# Changes to a nanobody designed against Tubby C 2

The target is Tubby C 2 from Corynebacterium, possibly a single domain of the protein: MTTVWWRGAALEGTDAAVATVEGATITADGHRITMVSTSPASLRGVDERGQRYLLRKTSLTVARYAAECGGRPYTVRRTRGRCRDIIDARGITVATTNGHLNGELEVTVQGDCASEALVGDLLFITWALTYVDTPTRRLRY

The starting binder is a nanobody (VHH), numbered sequentially along its chain: QVQLQESGGGLVQAGGSLRLSCAASGSSIRNELVGWYRQAPGKQREFVAISFETFISYAGSVKGRFTISRDNAKNTVYLQMNSLEPEDTAVYYCNVDIDGRQYWGQGTQVTVSA

Structure prediction before any mutation:
């Protein structure tokens, strides 16, 4: 997976959707994660194995978030506009996002997404970012 | 102050059933993420079941045998455990997540004899 797009409730690759959202639940092959909070200050989910997912604002603005996904920490930092780097515990950028004015979120995965854990983490983080970086899902506060 | 009190544990023979209860006080569990976890001696605590609105999920090892439920009027979470196996022996913990803050009970022992 190199570049995929959240368009409405589907994460779309070149040929087909790789994830969908129904109600509050993100579904992909091998992954089922439900959002339990969609506040831009603290976005939370839980998966069908009981792993907890958190994307929490760590600055007064939406410039910086921290994520914790099943015990795996990430830094999610705005670079410019509605663009972000998703940085893992090693300090490696594993994905970047770009929120578009048309309501879509562009997701660029760096290198191979080889682990199922990373796939689930990025599904949560990038879906959660549609509540922050797109006009379609951002709640007024 | 949110407090959780588990009950219903005990000794049961393999193939038997138990129903665990977790009474919450100090806050409503309505529309909150609730769950059950367990810890066997010498092992890490593991996921058993969760419930949030219509989203319900179970660990693979208990799916089809265990059922999480709740009674919001009694502010109580339940775990019905059927077809118990010796491998289900553990201390069972209730968990409620309110606004990202997790609350845990003290646990109830379940022992399944062969």
């Amino acid at each position: 997976m190199t570049t995929v797009w959240w368009r409405g409730a589907a994460l779309e690759g070149t040929d087909a959707a790789v994830a969908t959202v129904e109600g509050a639940t993100i579904t992909a092959d091998g992954h089922r994660i439900t959002m339990v909070s969609t506040s831009p200050a603290s976005l939370r989910g839980v998966d069908e194995r009981g792993q907890r997912y958190l994307l929490r604002k760590t600055s007064l603005t939406v410039a910086r978030y921290a994520a914790e996904c099943g015990g795996r920490p990430y830094t999610v930092r705005r670079t410019r506009g509605r663009c972000r780097d998703i940085i893992d515990a090693r300090g490696i950028t594993v994905a970047t996002t770009n929120g578009h004015l048309n309501g879509e979120l562009e997701v660029t995965v760096q290198g191979d997404c080889a682990s199922e854990a990373l796939v689930g983490d990025l599904l949560f983080i990038t879906w959660a970012l549609t509540y922050v970086d797109t006009p379609t899902r951002r709640l007024r506060y | 102050q949110v407090q959780l009190q588990e009950s219903g544990g005990g000794l049961v023979q393999a193939g038997g059933s138990l129903r665990l209860s977790c009474a919450a006080s100090g806050s409503s569990i309505r529309n909150e993420l609730v769950g059950w976890y367990r810890q066997a001696p010498g092992k890490q605590r593991e996921f058993v079941a969760i419930s949030f609105e219509t989203f319900i999920s179970y660990a693979g090892s208990v799916k089809g045998r265990f059922t999480i439920s709740r009674d919001n009027a009694k502010n109580t979470v339940y775990l019905q455990m059927n077809s118990l196996e010796p491998e289900d022996t553990a201390v069972y913990y209730c968990n409620v997540d309110i606004d990202g803050r997790q609350y845990w009970g003290q646990g109830t022992q379940v022992t399944v004899s062969a």

All structures and binding outcomes described here are computed predictions, and none is an experimental measurement.

Round 1. F55Y scores far below the incumbent, which at this stage is the starting design. The binder's F55, in CDR2, lies against target residues T25, R32, T34, D47 and E48, whereas the tyrosine variant cannot be placed on the target with confidence. Although these neighbours are polar or charged, their side chains contain carbon segments on which a phenyl ring can rest. Tyrosine adds only a hydroxyl, so the site may lack the room or the hydrogen-bonding partner that this group needs. F55 stays.

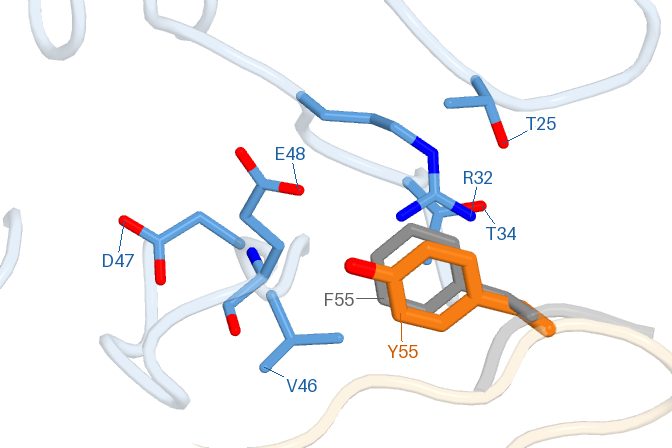
F55Y is overlaid on the earlier design's pose near target T25, R32, T34, V46, D47 and E48, with the old side chain in gray, the new one in orange and target residues in blue. The close-ups each come from a single predicted structure, whose polar contacts are dashed; some don't hold up in repeat predictions, and the text doesn't count them.

Round 2. Y58F scores above the incumbent and replaces it. This CDR2 tyrosine only grazes target E48, and the phenylalanine has no persistent contact with the target, so the contacts do not account for the gain. Removing the hydroxyl might affect how the binder holds its neighbouring CDR2 residues, but that is conjecture.

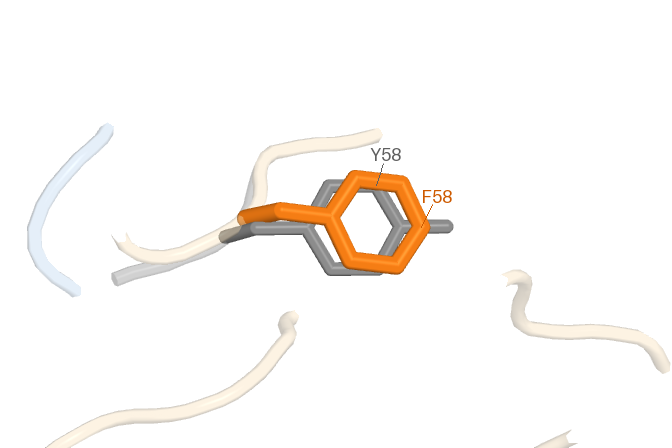
The binder's Y58F change is shown, with no target residue near enough to be drawn.

Round 3. With F55L, the design scores far below the incumbent. The ring's packing against target T25, R32, T34, D47 and E48 gives way to a complex with no reliable pose. Leucine is hydrophobic, but it is branched and lacks the broad face of a ring. Together with the tyrosine result, this suggests that the site depends on the shape of phenylalanine as well as its nonpolar character. The change is dropped.

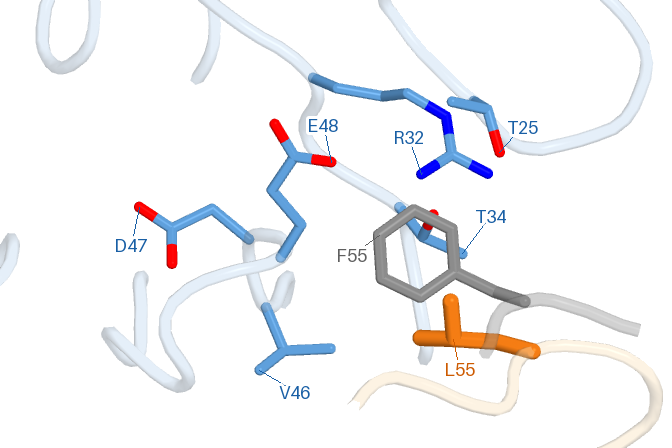
F55L is shown among target T25, R32, T34, V46, D47 and E48.

Round 4. The S57R variant scores far below the incumbent and is set aside. In CDR2, the binder's S57 sits against target E48 and forms a hydrogen bond to its backbone. With arginine, no dependable binding mode emerges. An arginine near a glutamate might seem a route to a salt bridge, but the existing bond involves the main chain of this target loop and requires a close approach. A long side chain probably does not fit at that distance.

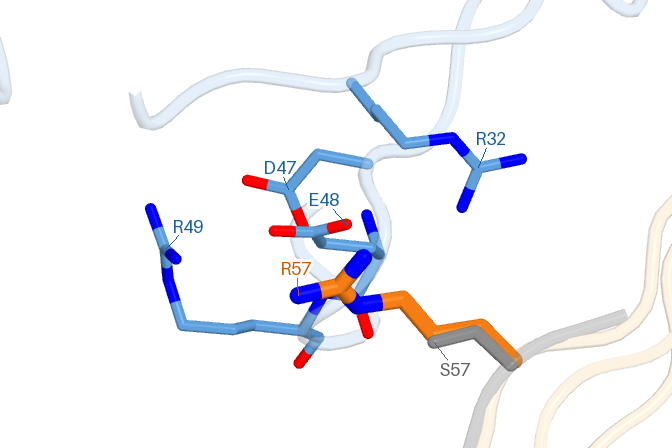
S57R is superimposed on the earlier design's pose beside target R32, D47, E48 and R49.

Round 5. E53Q yields a design that scores above the incumbent, and it is carried forward with Y58F. Neither the glutamate nor the glutamine at this CDR2 position touches the target consistently, so direct contacts offer no explanation. The change removes a negative charge while keeping nearly the same size. One possibility is reduced long-range repulsion from the target's acidic D47 and E48, against which other CDR2 residues lie.

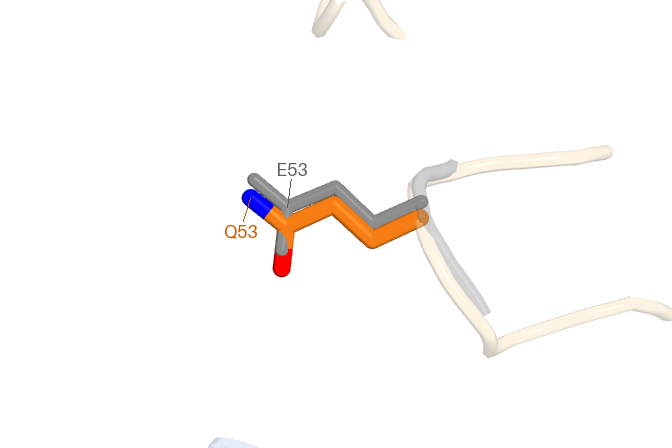
E53Q appears on the binder with no target residue within drawing range.

Round 6. I50R scores far below the incumbent. The binder's I50, in CDR2, packs against target V46 and G50, while the arginine variant has no well-defined position on the target. A valine and a glycine suit a compact hydrocarbon partner and offer nothing to neutralize a charge. Arginine would probably crowd this spot and bury a positive group near the target's own R49 and R52. Isoleucine is retained.

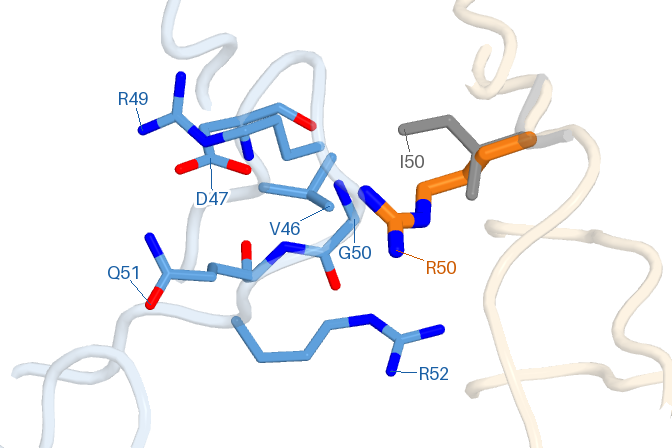
I50R is laid onto the earlier design's pose near target V46, D47, R49, G50, Q51 and R52.

Round 7. After F52E, the design scores far below the incumbent. The binder's F52, also in CDR2, rests on V36 in a target strand, and with glutamate the model no longer settles on a pose. The likely cost is twofold: a nonpolar contact disappears, and a carboxylate that prefers water is placed against a valine. The incumbent is unchanged.

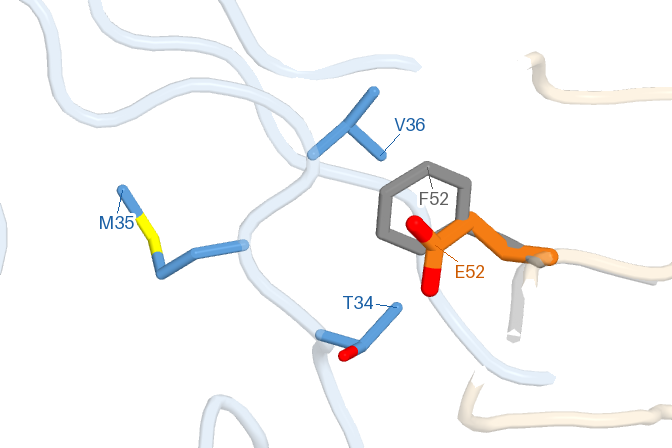
F52E is overlaid on the earlier design's pose next to target T34, M35 and V36.

Round 8. F58Y, which restores the starting residue, scores below the incumbent. In this comparison both rings make only marginal contact with target E48, and the contacts again leave the difference unexplained. The result does agree with round 2, showing that phenylalanine is preferred to tyrosine whether the binder has glutamate or glutamine at position 53. F58 is kept.

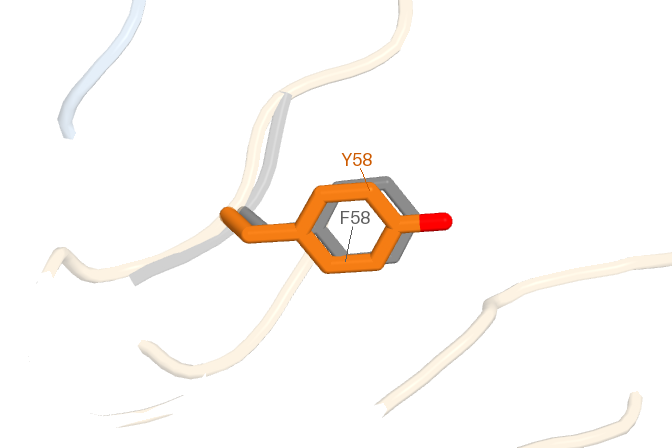
F58Y is shown without target residues, since none lies close enough.

Round 9. The design carrying D97L scores far below the incumbent. The binder's D97, in CDR3, forms a salt bridge with target R44, and the leucine variant is not docked with any confidence. Leucine is roughly similar in shape to aspartate but can neither pair with a charge nor accept a side-chain hydrogen bond. This part of the target, where R44 and R52 lie near each other, appears to need an acidic partner. The change is discarded.

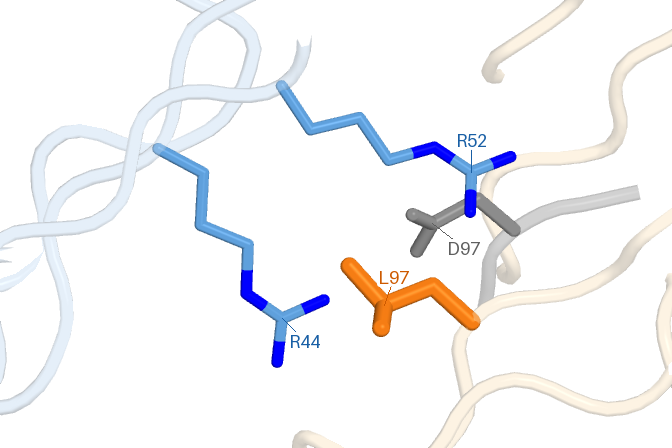
D97L is shown opposite target R44 and R52.

Round 10. Together, F55P/S57T score far below the incumbent, and neither is adopted. The binder shifts on the target. Where its F55 packs against target T25, R32, T34, V46, D47 and E48, proline makes no lasting contact. The binder's T57, like serine, lies against target E48 and bonds to its backbone. Loss of the aromatic ring is the more plausible cause, given rounds 1 and 3, and proline may also distort CDR2. However, S57T is not tested alone, so its own effect is unknown.

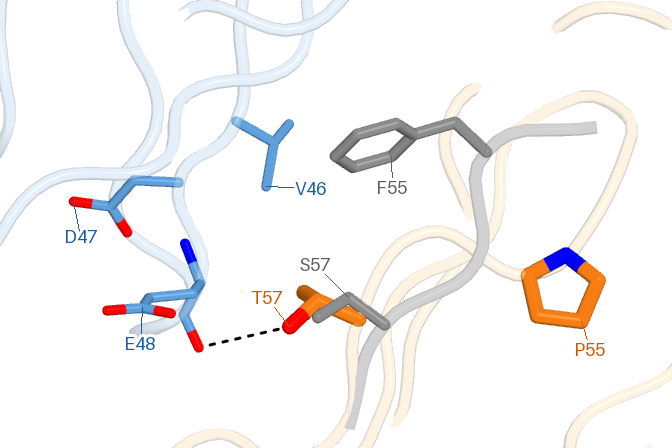
F55P/S57T is shown near target V46, D47 and E48, with the old binder laid onto the new pose.

Round 11. F52V scores below the incumbent, a milder loss than that of F52E. Valine still packs against target V36, as the binder's phenylalanine does, but probably covers less of the surface. The order of phenylalanine, then valine, then glutamate suggests that nonpolar character preserves this contact and that a larger side chain makes better use of it. F52 remains.

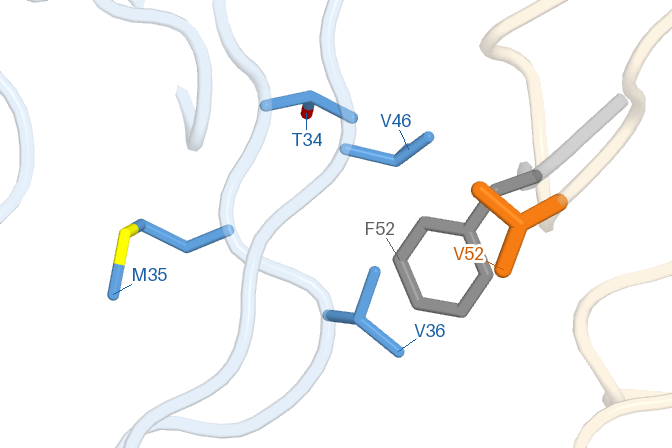
F52V is shown beside target T34, M35, V36 and V46.

Round 12. The pair F58Y/D97E scores far below the incumbent and is not kept. The binder's longer E97 forms salt bridges with both R44 and R52 of the target, where aspartate reaches only R44. Meanwhile, position 58 loses its slight contact with target E48, and the binder's F55 no longer packs against target T25. Because F58Y alone causes a smaller loss in round 8, the added salt bridge evidently does not compensate, and D97E may even add to the cost in this setting. A small displacement of CDR2 could be involved.

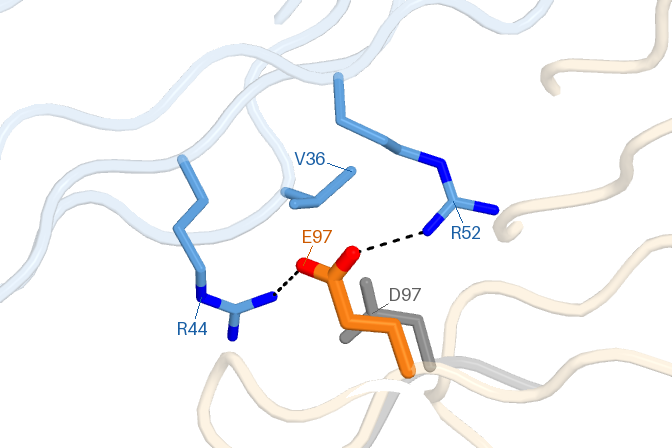
The D97E change of this pair is shown with target V36, R44 and R52.

Round 13. Combining L33V/F55E gives a design that scores far below the incumbent. The binder's L33, in CDR1, packs against target V46 and R52, and its F55 covers the patch formed by target T25, R32, T34, V46, D47 and E48. With both replaced, no credible pose is found. Valine shortens the reach of position 33, while glutamate removes the ring at position 55 and brings a negative charge toward target D47 and E48. The latter fits the other losses at position 55, but the two effects cannot be separated. Both changes are dropped.

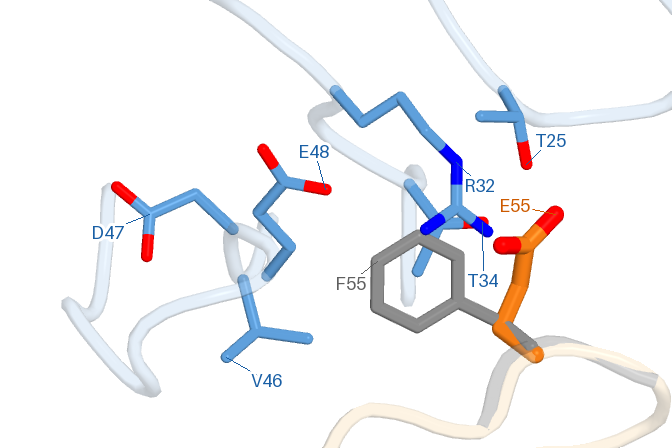
F55E is superimposed on the earlier design's pose among target T25, R32, T34, V46, D47 and E48.

Round 14. E32K/D97E scores above the incumbent, and both changes join Y58F and E53Q. As in round 12, the binder's E97 bridges target R44 and R52, where D97 pairs with R44 alone. Binder position 32, in CDR1, has no stable target contact as either glutamate or lysine. The second salt bridge is an appealing explanation, but it also appears in the poorly scoring design of round 12. The charge reversal at position 32 could act at a distance or through the binder's own loops. Neither change is tested singly, so the gain belongs to the pair.

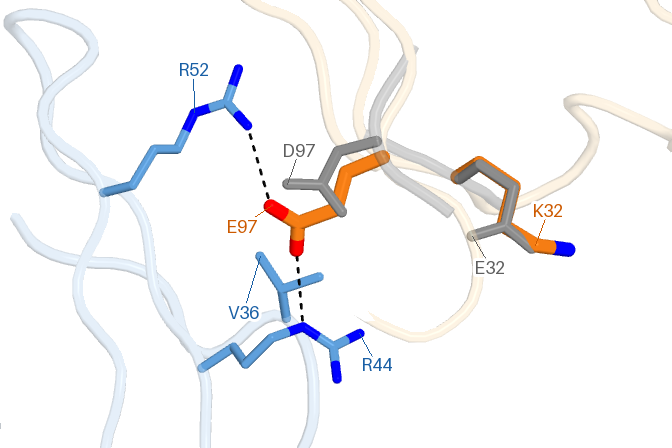
E32K/D97E is shown with target V36, R44 and R52.

Round 15. With F58I, the design scores below the incumbent, which therefore stands. The binder's F58 just brushes target E48, and isoleucine makes no consistent contact. So slight a contact is a weak explanation for the loss. Since phenylalanine scores above both tyrosine and isoleucine, the preference may reflect how an unsubstituted ring fits within the binder itself.

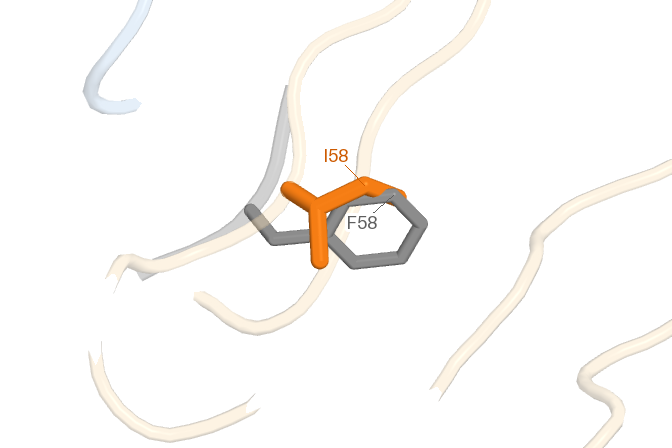
F58I is shown on the binder, with no target residue close enough to appear.

The best design overall is that of round 14, which carries E32K/E53Q/Y58F/D97E, scores far above the starting design and has a confidently predicted interface.

Its sequence is: QVQLQESGGGLVQAGGSLRLSCAASGSSIRNKLVGWYRQAPGKQREFVAISFQTFISFAGSVKGRFTISRDNAKNTVYLQMNSLEPEDTAVYYCNVEIDGRQYWGQGTQVTVSA

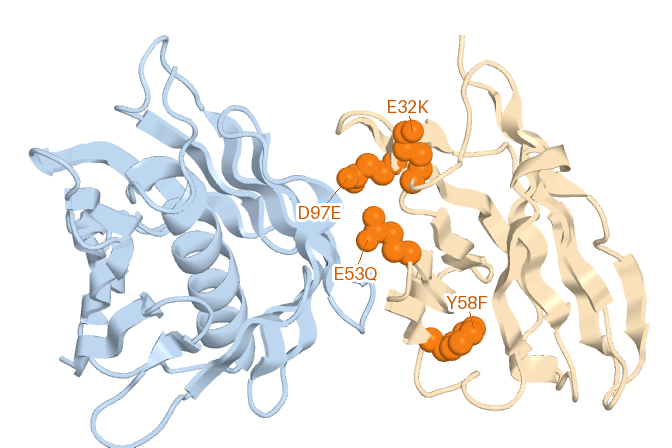
The final complex is shown with the target in pale blue, the binder in pale orange and the side chains that differ from the start as orange spheres.

For this target, the predictions favor a binder that lays nonpolar side chains across the exposed strands and supplies polar partners for the nearby arginines. The most demanding position tested is the binder's F55, which packs against target T25, R32, T34, D47 and E48; every design that replaces it scores far lower. The binder's F52 covers target V36 and does best as a large nonpolar residue. Its I50 rests on target V46, and its L33 on target V36, V46 and R52, both sites apparently suited to aliphatic side chains. A small hydroxyl-bearing residue at binder position 57 keeps the hydrogen bond to the backbone of target E48.

An acidic residue is favored at binder position 97, where the final glutamate pairs with target R44 and R52. The binder's N95 and framework Y37 also form hydrogen bonds to target R52, Y37 bonds to the backbone of target G50, and framework F47 lies against target E48, R49 and G50. These three binder residues are never varied, so their side-chain preferences remain untested.

At the margins of the interface, the predictions favor F58 and Q53 in the binder, and K32 in combination with E97, although these residues at positions 32, 53 and 58 make little or no target contact. They disfavor arginine at binder positions 50 and 57, glutamate or a small side chain at 52, loss of the acid at 97, and even conservative replacement of F55.